Side-chain changes in a minibinder against a sodium-type flagellar motor component

An aspartate lay in the middle of the site, a charged group surrounded by leucines, tyrosines and an isoleucine on a mostly helical surface. The target was a sodium-type flagellar motor component from Thermodesulfobacteriota, possibly a single domain of it, and the binder had 74 residues. All structures and effects on binding described here were predicted by computer, and none was measured in a laboratory.

Target sequence: MLNYLDKNDWETGLNYLFKSAEGGYELAYGDIGTILFLYKEDISSAEEWFEKAEDADCFLAPSAYYYGLLLGNEKGDTVKSLKYFRKSAEEGFELAYGELGFLLYLEKIDIDEAEEWFEKADAADCLEAPHAYEYGNLLIKERGDIEKGNFYLKKAENDGY

Starting binder: NLISQVEYLKGFISLIRSVPNKRQLIGIGFAQVDRLMKAVEDDEDDDDLDEEEIEELKEELEEAKEELEELEEE

This is the structural model for those sequences.
Amino acid sequence: MLNYLDKNDWETGLNYLFKSAEGGYELAYGDIGTILFLYKEDISSAEEWFEKAEDADCFLAPSAYYYGLLLGNEKGDTVKSLKYFRKSAEEGFELAYGELGFLLYLEKIDIDEAEEWFEKADAADCLEAPHAYEYGNLLIKERGDIEKGNFYLKKAENDGY
Amino acid sequence: NLISQVEYLKGFISLIRSVPNKRQLIGIGFAQVDRLMKAVEDDEDDDDLDEEEIEELKEELEEAKEELEELEEE
């Protein structure tokens, strides 16, 4: 349940991140953007901090993933979202695998590559229900693999999709 | 510098303790440990820090890693 001390730790930690960014620690930019996106739901501020990280070309793989989520979910910028999911996935952040496969297939950019990323996501146990649904569709519609495709459609259905 | 970057990581881990759904930030913590450990190893050739300071930073990074692993197991 809500911990009373969490509010004090929030203020201390967040202030430290801002001080580090003010001092020129550019990796703090993406961390600040991530925290604002996830915990303050302040999309405008998060975007500004992610843009600072972009200008500095200074992202950790997880921060790139969250910027990809913001770009796709909040801004509708699929092209840029794909760029950042790819940056994150190629650096090994497993949560980005399914998102990258999802966009590559949904936008019909590269079906073969989408399949590879879906397989990596599944192998990492990071294939979320929407990803499994589209992977199932890919297998049925693009590969004719009805049995495997239905397995992933069922997996998505079992997770409430 | 590396000393202040390790101090930043310690502050970030403290922030992780204060948030709900901390698993989303733990991955960032591990990425920072990996990057800083690599940077400390690379700095050994530059002589910016003496051997005692480098060993201390490596110990602090290992402790940070252990903290993140404990948080992950919650």
């Amino acid at each position: 349940m809500l911990n009373y001390l969490d509010k004090n730790d929030w203020e201390t930690g967040l202030n430290y991140l801002f001080k580090s960014a003010e001092g020129g620690y550019e990796l703090a930019y993406g961390d600040i953007g991530t925290i604002l996106f996830l915990y303050k739901e302040d999309i405008s501020s998060a975007e500004e901090w992610f843009e600072k990280a972009e200008d500095a070309d200074c992202f950790l793989a997880p921060s790139a993933y969250y910027y990809g989520l913001l770009l796709g979910n909040e801004k509708g910028d699929t092209v840029k979202s794909l760029k950042y999911f790819r940056k994150s996935a190629e650096e090994g952040f497993e949560l980005a695998y399914g998102e990258l496969g999802f966009l590559l297939y949904l936008e019909k950019i590269d079906i073969d590559e989408a399949e590879e990323w879906f397989e990596k996501a599944d192998a990492a146990d990071c294939l979320e229900a929407p990803h499994a649904y589209e992977y199932g569709n890919l297998l049925i519609k693009e590969r004719g693999d009805i049995e495997k495709g239905n397995f992933y459609l069922k997996k998505a259905e079992n997770d409430g999709y | 510098n590396l000393i202040s970057q390790v101090e930043y990581l310690k502050g970030f881990i403290s922030l992780i303790r204060s948030v709900p759904n901390k698993r989303q930030l733990i991955g960032i913590g591990f990425a920072q440990v990996d990057r800083l450990m690599k940077a400390v190893e690379d700095d050994e050739d530059d002589d910016d820090l003496d051997e005692e300071e480098i060993e201390e930073l490596k110990e602090e990074l290992e402790e940070a890693k252990e903290e993140l692993e404990e948080l992950e197991e919650e």

That aspartate was the target's Asp31, which the binder's first helix met with Tyr8 and Phe12. A binder loop then passed the target's Trp10 and Tyr39, and the second helix ran back across target Leu38, Pro62 and Leu60.

1. The first candidate carried Q24N, early in the second helix, where the glutamine rested on target Leu38 and made a backbone hydrogen bond to target Tyr66. The change was predicted to be harmless but no improvement, so the starting design remained the running best. Asparagine kept those contacts and added packing and further hydrogen bonding with Tyr66, to no evident benefit.

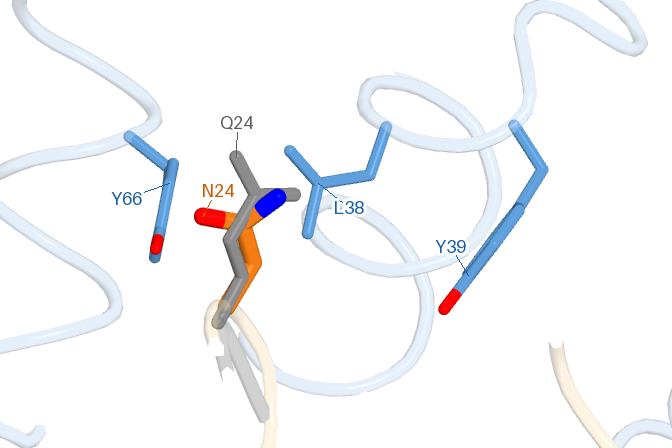
Q24N near target Leu38, Tyr39 and Tyr66, with the old side chain gray, the new one orange and target residues blue. The close-ups each come from a single predicted structure, whose polar contacts are dashed; the text follows the consensus of the predictions, so the two can differ.

2. L15R, V19P and Q24E came together. Binder Leu15 had lain against target Gly13, Leu17 and Ile35, Val19 against target Trp10 and Tyr39, and Gln24 by target Leu38 and Tyr66. The set was predicted to be harmful and was dropped. The new residues could not be placed reliably. Putting arginine's charge on a nonpolar patch was one plausible cost, though its share could not be separated out.

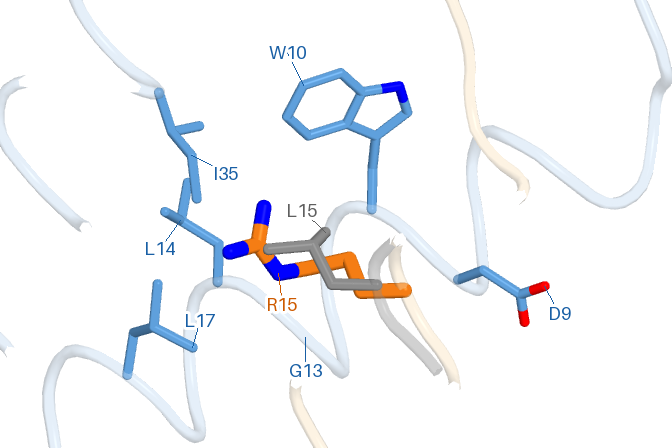
L15R, overlaid on the earlier pose, with target Trp10, Gly13, Leu17 and Ile35.

3. E7K reversed a charge in the first helix, where the glutamate made a backbone hydrogen bond to target Tyr16. It was predicted to be harmful, and the glutamate stayed. No trustworthy pose emerged, and a backbone contact alone did not explain why the side chain mattered.

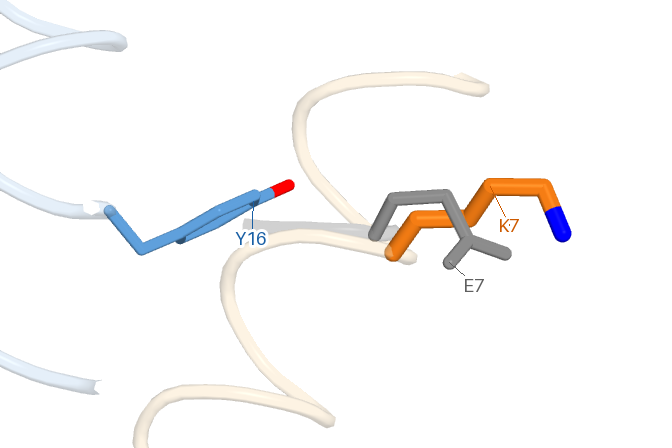
E7K, overlaid on the earlier pose, beside target Tyr16.

4. Q32R replaced a second-helix glutamine that hydrogen-bonded to target Tyr25 and leaned on target Leu60. The prediction was that it would be harmful, and it was set aside. The arginine's position was uncertain; it may have been too long for the space, despite the acidic target Asp31 nearby.

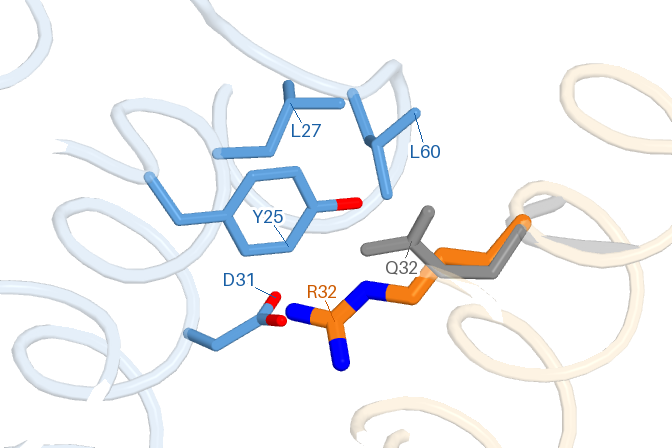
Q32R, overlaid on the earlier pose, among target Tyr25, Leu27, Asp31 and Leu60.

5. V19P was tried alone, at the loop valine that touched target Trp10 and Tyr39. Predicted to be harmful, it was not kept. The model gave no dependable arrangement, but a proline directly before the binder's Pro20 might have stiffened the loop into an unsuitable shape. This change could also have contributed to the result of candidate 2.

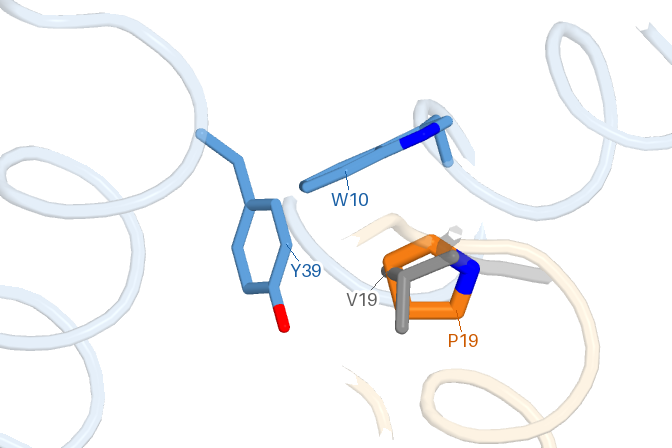
V19P, overlaid on the earlier pose, with target Trp10 and Tyr39.

6. Q32H returned to the glutamine that met target Tyr25 and Leu60. It was predicted to be very helpful, and this candidate became the running best. Histidine gave up the bond to Tyr25, kept Leu60, settled against target Leu27 and hydrogen-bonded to target Asp31. A compact ring probably suited a spot that needed both packing between leucines and a partner for the carboxylate, a combination that flexible glutamine and arginine supplied less well. Farther off, binder Ser18 traded target Asp9 for Leu5, Trp10 and a backbone hydrogen bond with Asn8.

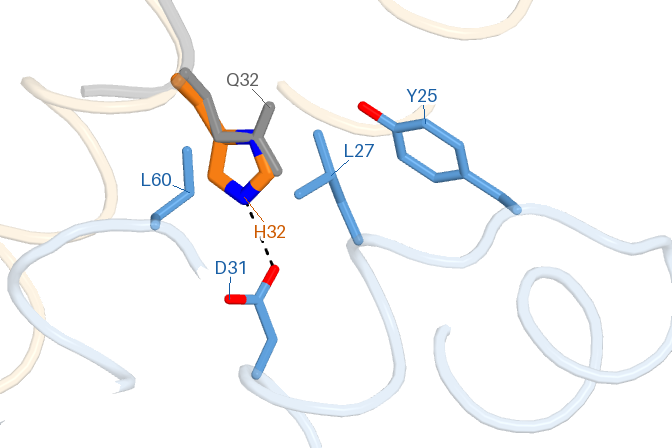
Q32H among target Tyr25, Leu27, Asp31 and Leu60.

7. A31Q lengthened a second-helix alanine that sat against target Leu60 and Pro62. The change was predicted to be harmful, so alanine was retained. Glutamine reached only the same partners, while binder Gln24 exchanged its hydrogen bond to target Tyr66 for packing. A larger polar group seemed a poor match for this close, nonpolar contact.

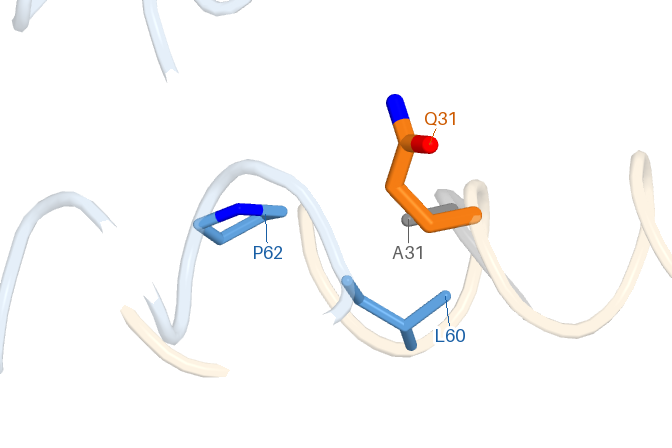
A31Q against target Leu60 and Pro62.

8. The next candidate combined L15I, S18K and L25R. Binder Leu15 had covered target Gly13, Leu17 and Ile35; Ser18 had met target Leu5, Asn8 and Trp10; and Leu25 had lain on target Ile35 and Tyr39. Together the changes were predicted to be very harmful, and none was kept. The binder shifted, bringing Ile15 onto target Trp10 and Ile35, Lys18 to target Tyr39 and Arg25 to target Pro62, while its Phe12 left target Leu17 and Asp31. A charge in Leu25's hydrophobic seat may have driven the move, but it was not tested alone.

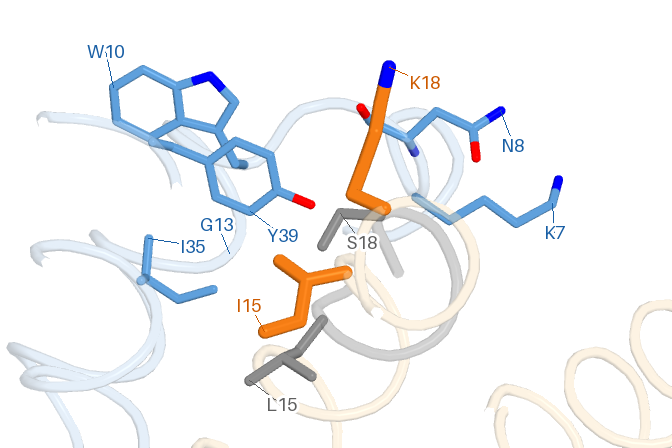
S18K and L15I, with the old binder overlaid on the new pose, near target Asn8, Trp10, Ile35 and Tyr39.

9. Q24P altered the glutamine beside target Leu38 and Tyr66. This was predicted to be helpful, and Pro24 joined His32 in the running best. Proline nestled against both target residues, without the backbone hydrogen bond to Tyr66. Since asparagine's extra hydrogen bonding had gained nothing, the benefit more likely came from a rigid, nonpolar ring near the start of a helix, where proline is often comfortable.

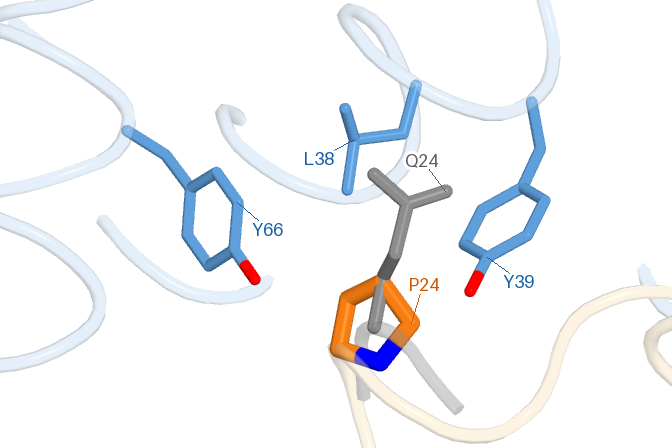
Q24P near target Leu38, Tyr39 and Tyr66.

10. Y8K, F12V and L25E were made at once. Binder Tyr8 had fitted among target Leu17, Ser20, Tyr25 and Ala28 and hydrogen-bonded to Asp31; Phe12 had covered target Leu17 and Asp31; and Leu25 had touched target Ile35 and Tyr39. The combination was predicted to be severely harmful and was discarded. No reliable pose was found. Stripping aromatic rings from the center while adding charges probably undid the hydrophobic core of the interface, though no single change could be blamed.

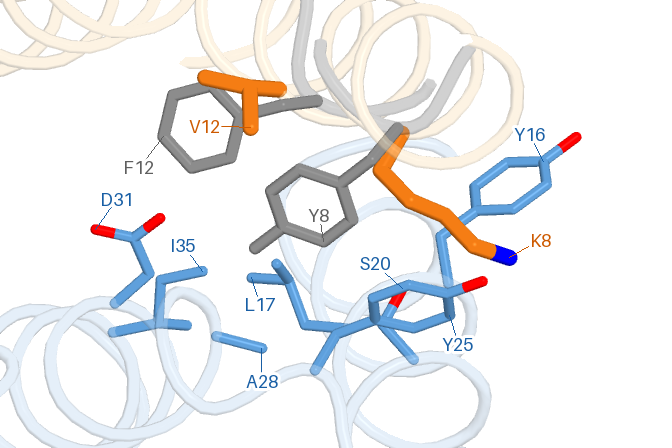
Y8K and F12V with target Leu17, Ser20, Tyr25, Ala28 and Asp31.

11. L15I, by itself, moved the branch point of the side chain facing target Gly13, Leu17 and Ile35. It was predicted to be harmless, with no real gain, and leucine stayed. Isoleucine made the same contacts, suggesting that this patch accepted either shape and that the trouble in candidate 8 involved the other changes.

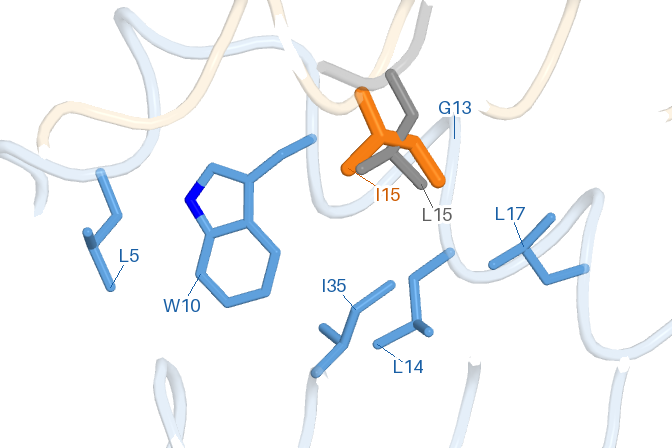
L15I with target Trp10, Gly13, Leu17 and Ile35.

12. Y8H, N21D and L25F changed the tyrosine bonded to target Asp31, a loop asparagine with a backbone hydrogen bond to target Tyr39, and the leucine on target Ile35 and Tyr39. The trio was predicted to be very harmful, leaving the running best unchanged. Binder His8 hydrogen-bonded to target Ser20 and Asp31 but lost Leu17. Binder Asp21 held no lasting contact, and Phe25 lay on target Thr34, Ile35 and Leu38, away from Tyr39. Poorer coverage of Leu17, Tyr39 or both could have accounted for the loss.

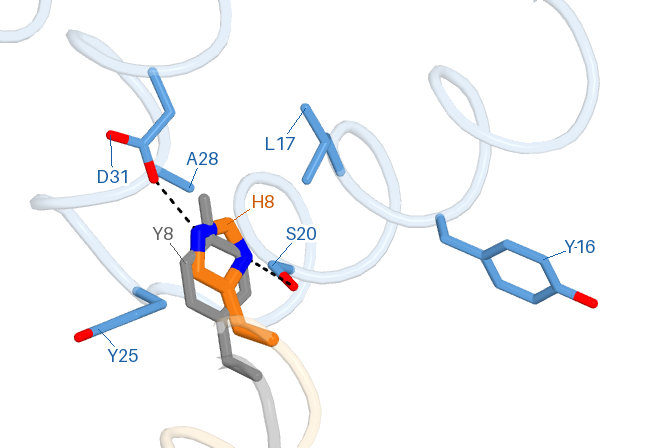
Y8H among target Leu17, Ser20, Tyr25, Ala28 and Asp31.

13. S4P, G11V and G27P came next. Binder Ser4 had no persistent partner, Gly11 only grazed target Leu2 and Tyr16, and Gly27 just brushed target Pro62. The changes were predicted to be helpful as a group, and all entered the running best. Val11 now rested on target Tyr16, as did binder Tyr8, and Pro27 met target Pro62 and Phe93, while Pro4 still had no regular contact. Filling the gaps left by glycines and restraining the backbone may both have helped, but the credit could not be divided.

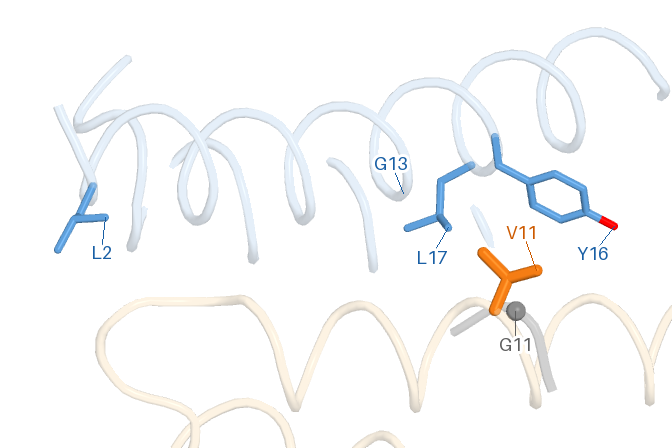
G11V near target Leu2, Gly13, Tyr16 and Leu17.

14. L15I was repeated on the new running best, where the leucine touched target Trp10 as well as Gly13, Leu17 and Ile35. Again it was predicted to be harmless and essentially neutral, so it was not adopted. Isoleucine preserved these contacts and binder Val11 reached target Gly13, consistent with a patch tolerant of either isomer.

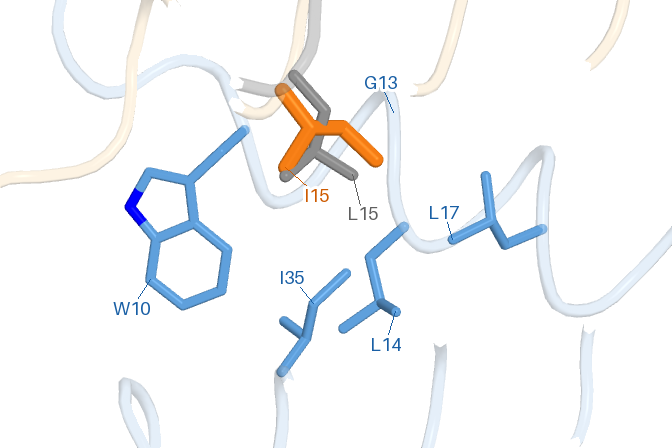
L15I against target Trp10, Gly13, Leu14, Leu17 and Ile35.

15. Y8I replaced the ring that lay among target Tyr16, Leu17, Ser20, Tyr25 and Ala28 and hydrogen-bonded to Asp31. With the change predicted to be harmful, tyrosine was kept. Isoleucine held only Ser20 and Tyr25, and binder Phe12 and Leu15 both lost target Leu17. Tyrosine apparently had the length to fill this hollow and still reach the carboxylate.

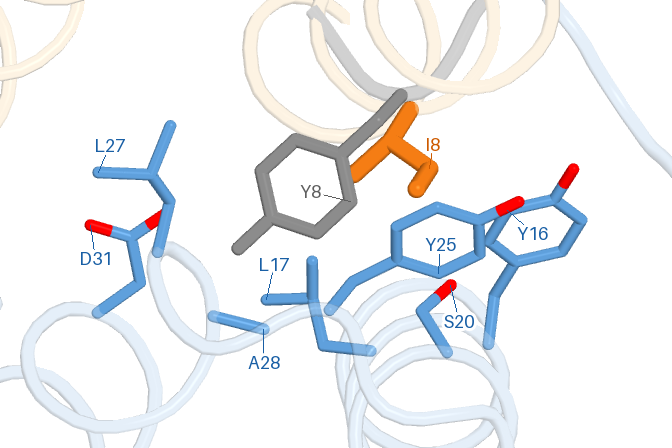
Y8I among target Tyr16, Leu17, Ser20, Tyr25 and Asp31.

16. I28W enlarged a second-helix residue lodged against target Thr34 and Pro62. It was predicted to be strongly harmful and was rejected. Tryptophan kept those partners, added target Ser63 and Tyr66, and hydrogen-bonded to target Asp31 and Ser63, but binder Pro27 came off Pro62. The richer contacts did not explain so large a penalty; the indole may have crowded a closely fitted helix.

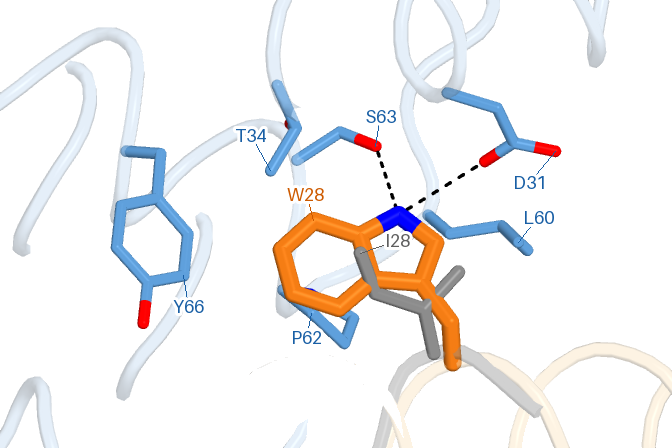
I28W with target Asp31, Thr34, Pro62, Ser63 and Tyr66.

The best design overall was candidate 13, carrying S4P, G11V, Q24P, G27P and Q32H. It was predicted to be far better than the start, and its interface was modelled with confidence.

Final binder: NLIPQVEYLKVFISLIRSVPNKRPLIPIGFAHVDRLMKAVEDDEDDDDLDEEEIEELKEELEEAKEELEELEEE

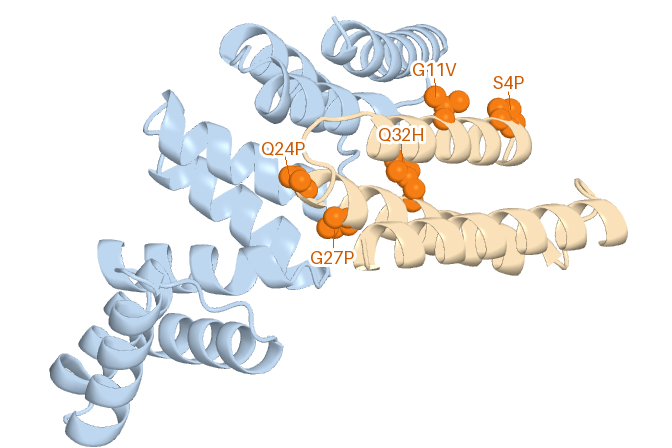
The whole final complex, with the target pale blue, the binder pale orange and side chains that differ from the start as orange spheres.

The predictions favored rings that could pack on the nonpolar surface around target Asp31 while hydrogen-bonding to it: tyrosine at binder position 8 and histidine at 32, with Phe12 alongside. Around that center they favored modest hydrophobic side chains on the binder, namely leucine or isoleucine at 15, Val19 and Leu25 by target Tyr39, and Ile28 and Ala31 by target Pro62. Proline suited position 24, while Pro4, Val11 and Pro27 were supported only as a set.

The changes to avoid, by the same predictions, were isoleucine at binder position 8, tryptophan at 28, glutamine at 31, arginine at 32, proline at 19 and lysine at 7. Charges at 8, 15 and 25 also fared poorly, though only ever in combination with other changes. Extra hydrogen bonds alone did not ensure better predicted binding, which seemed to depend more on side chains sized to their space.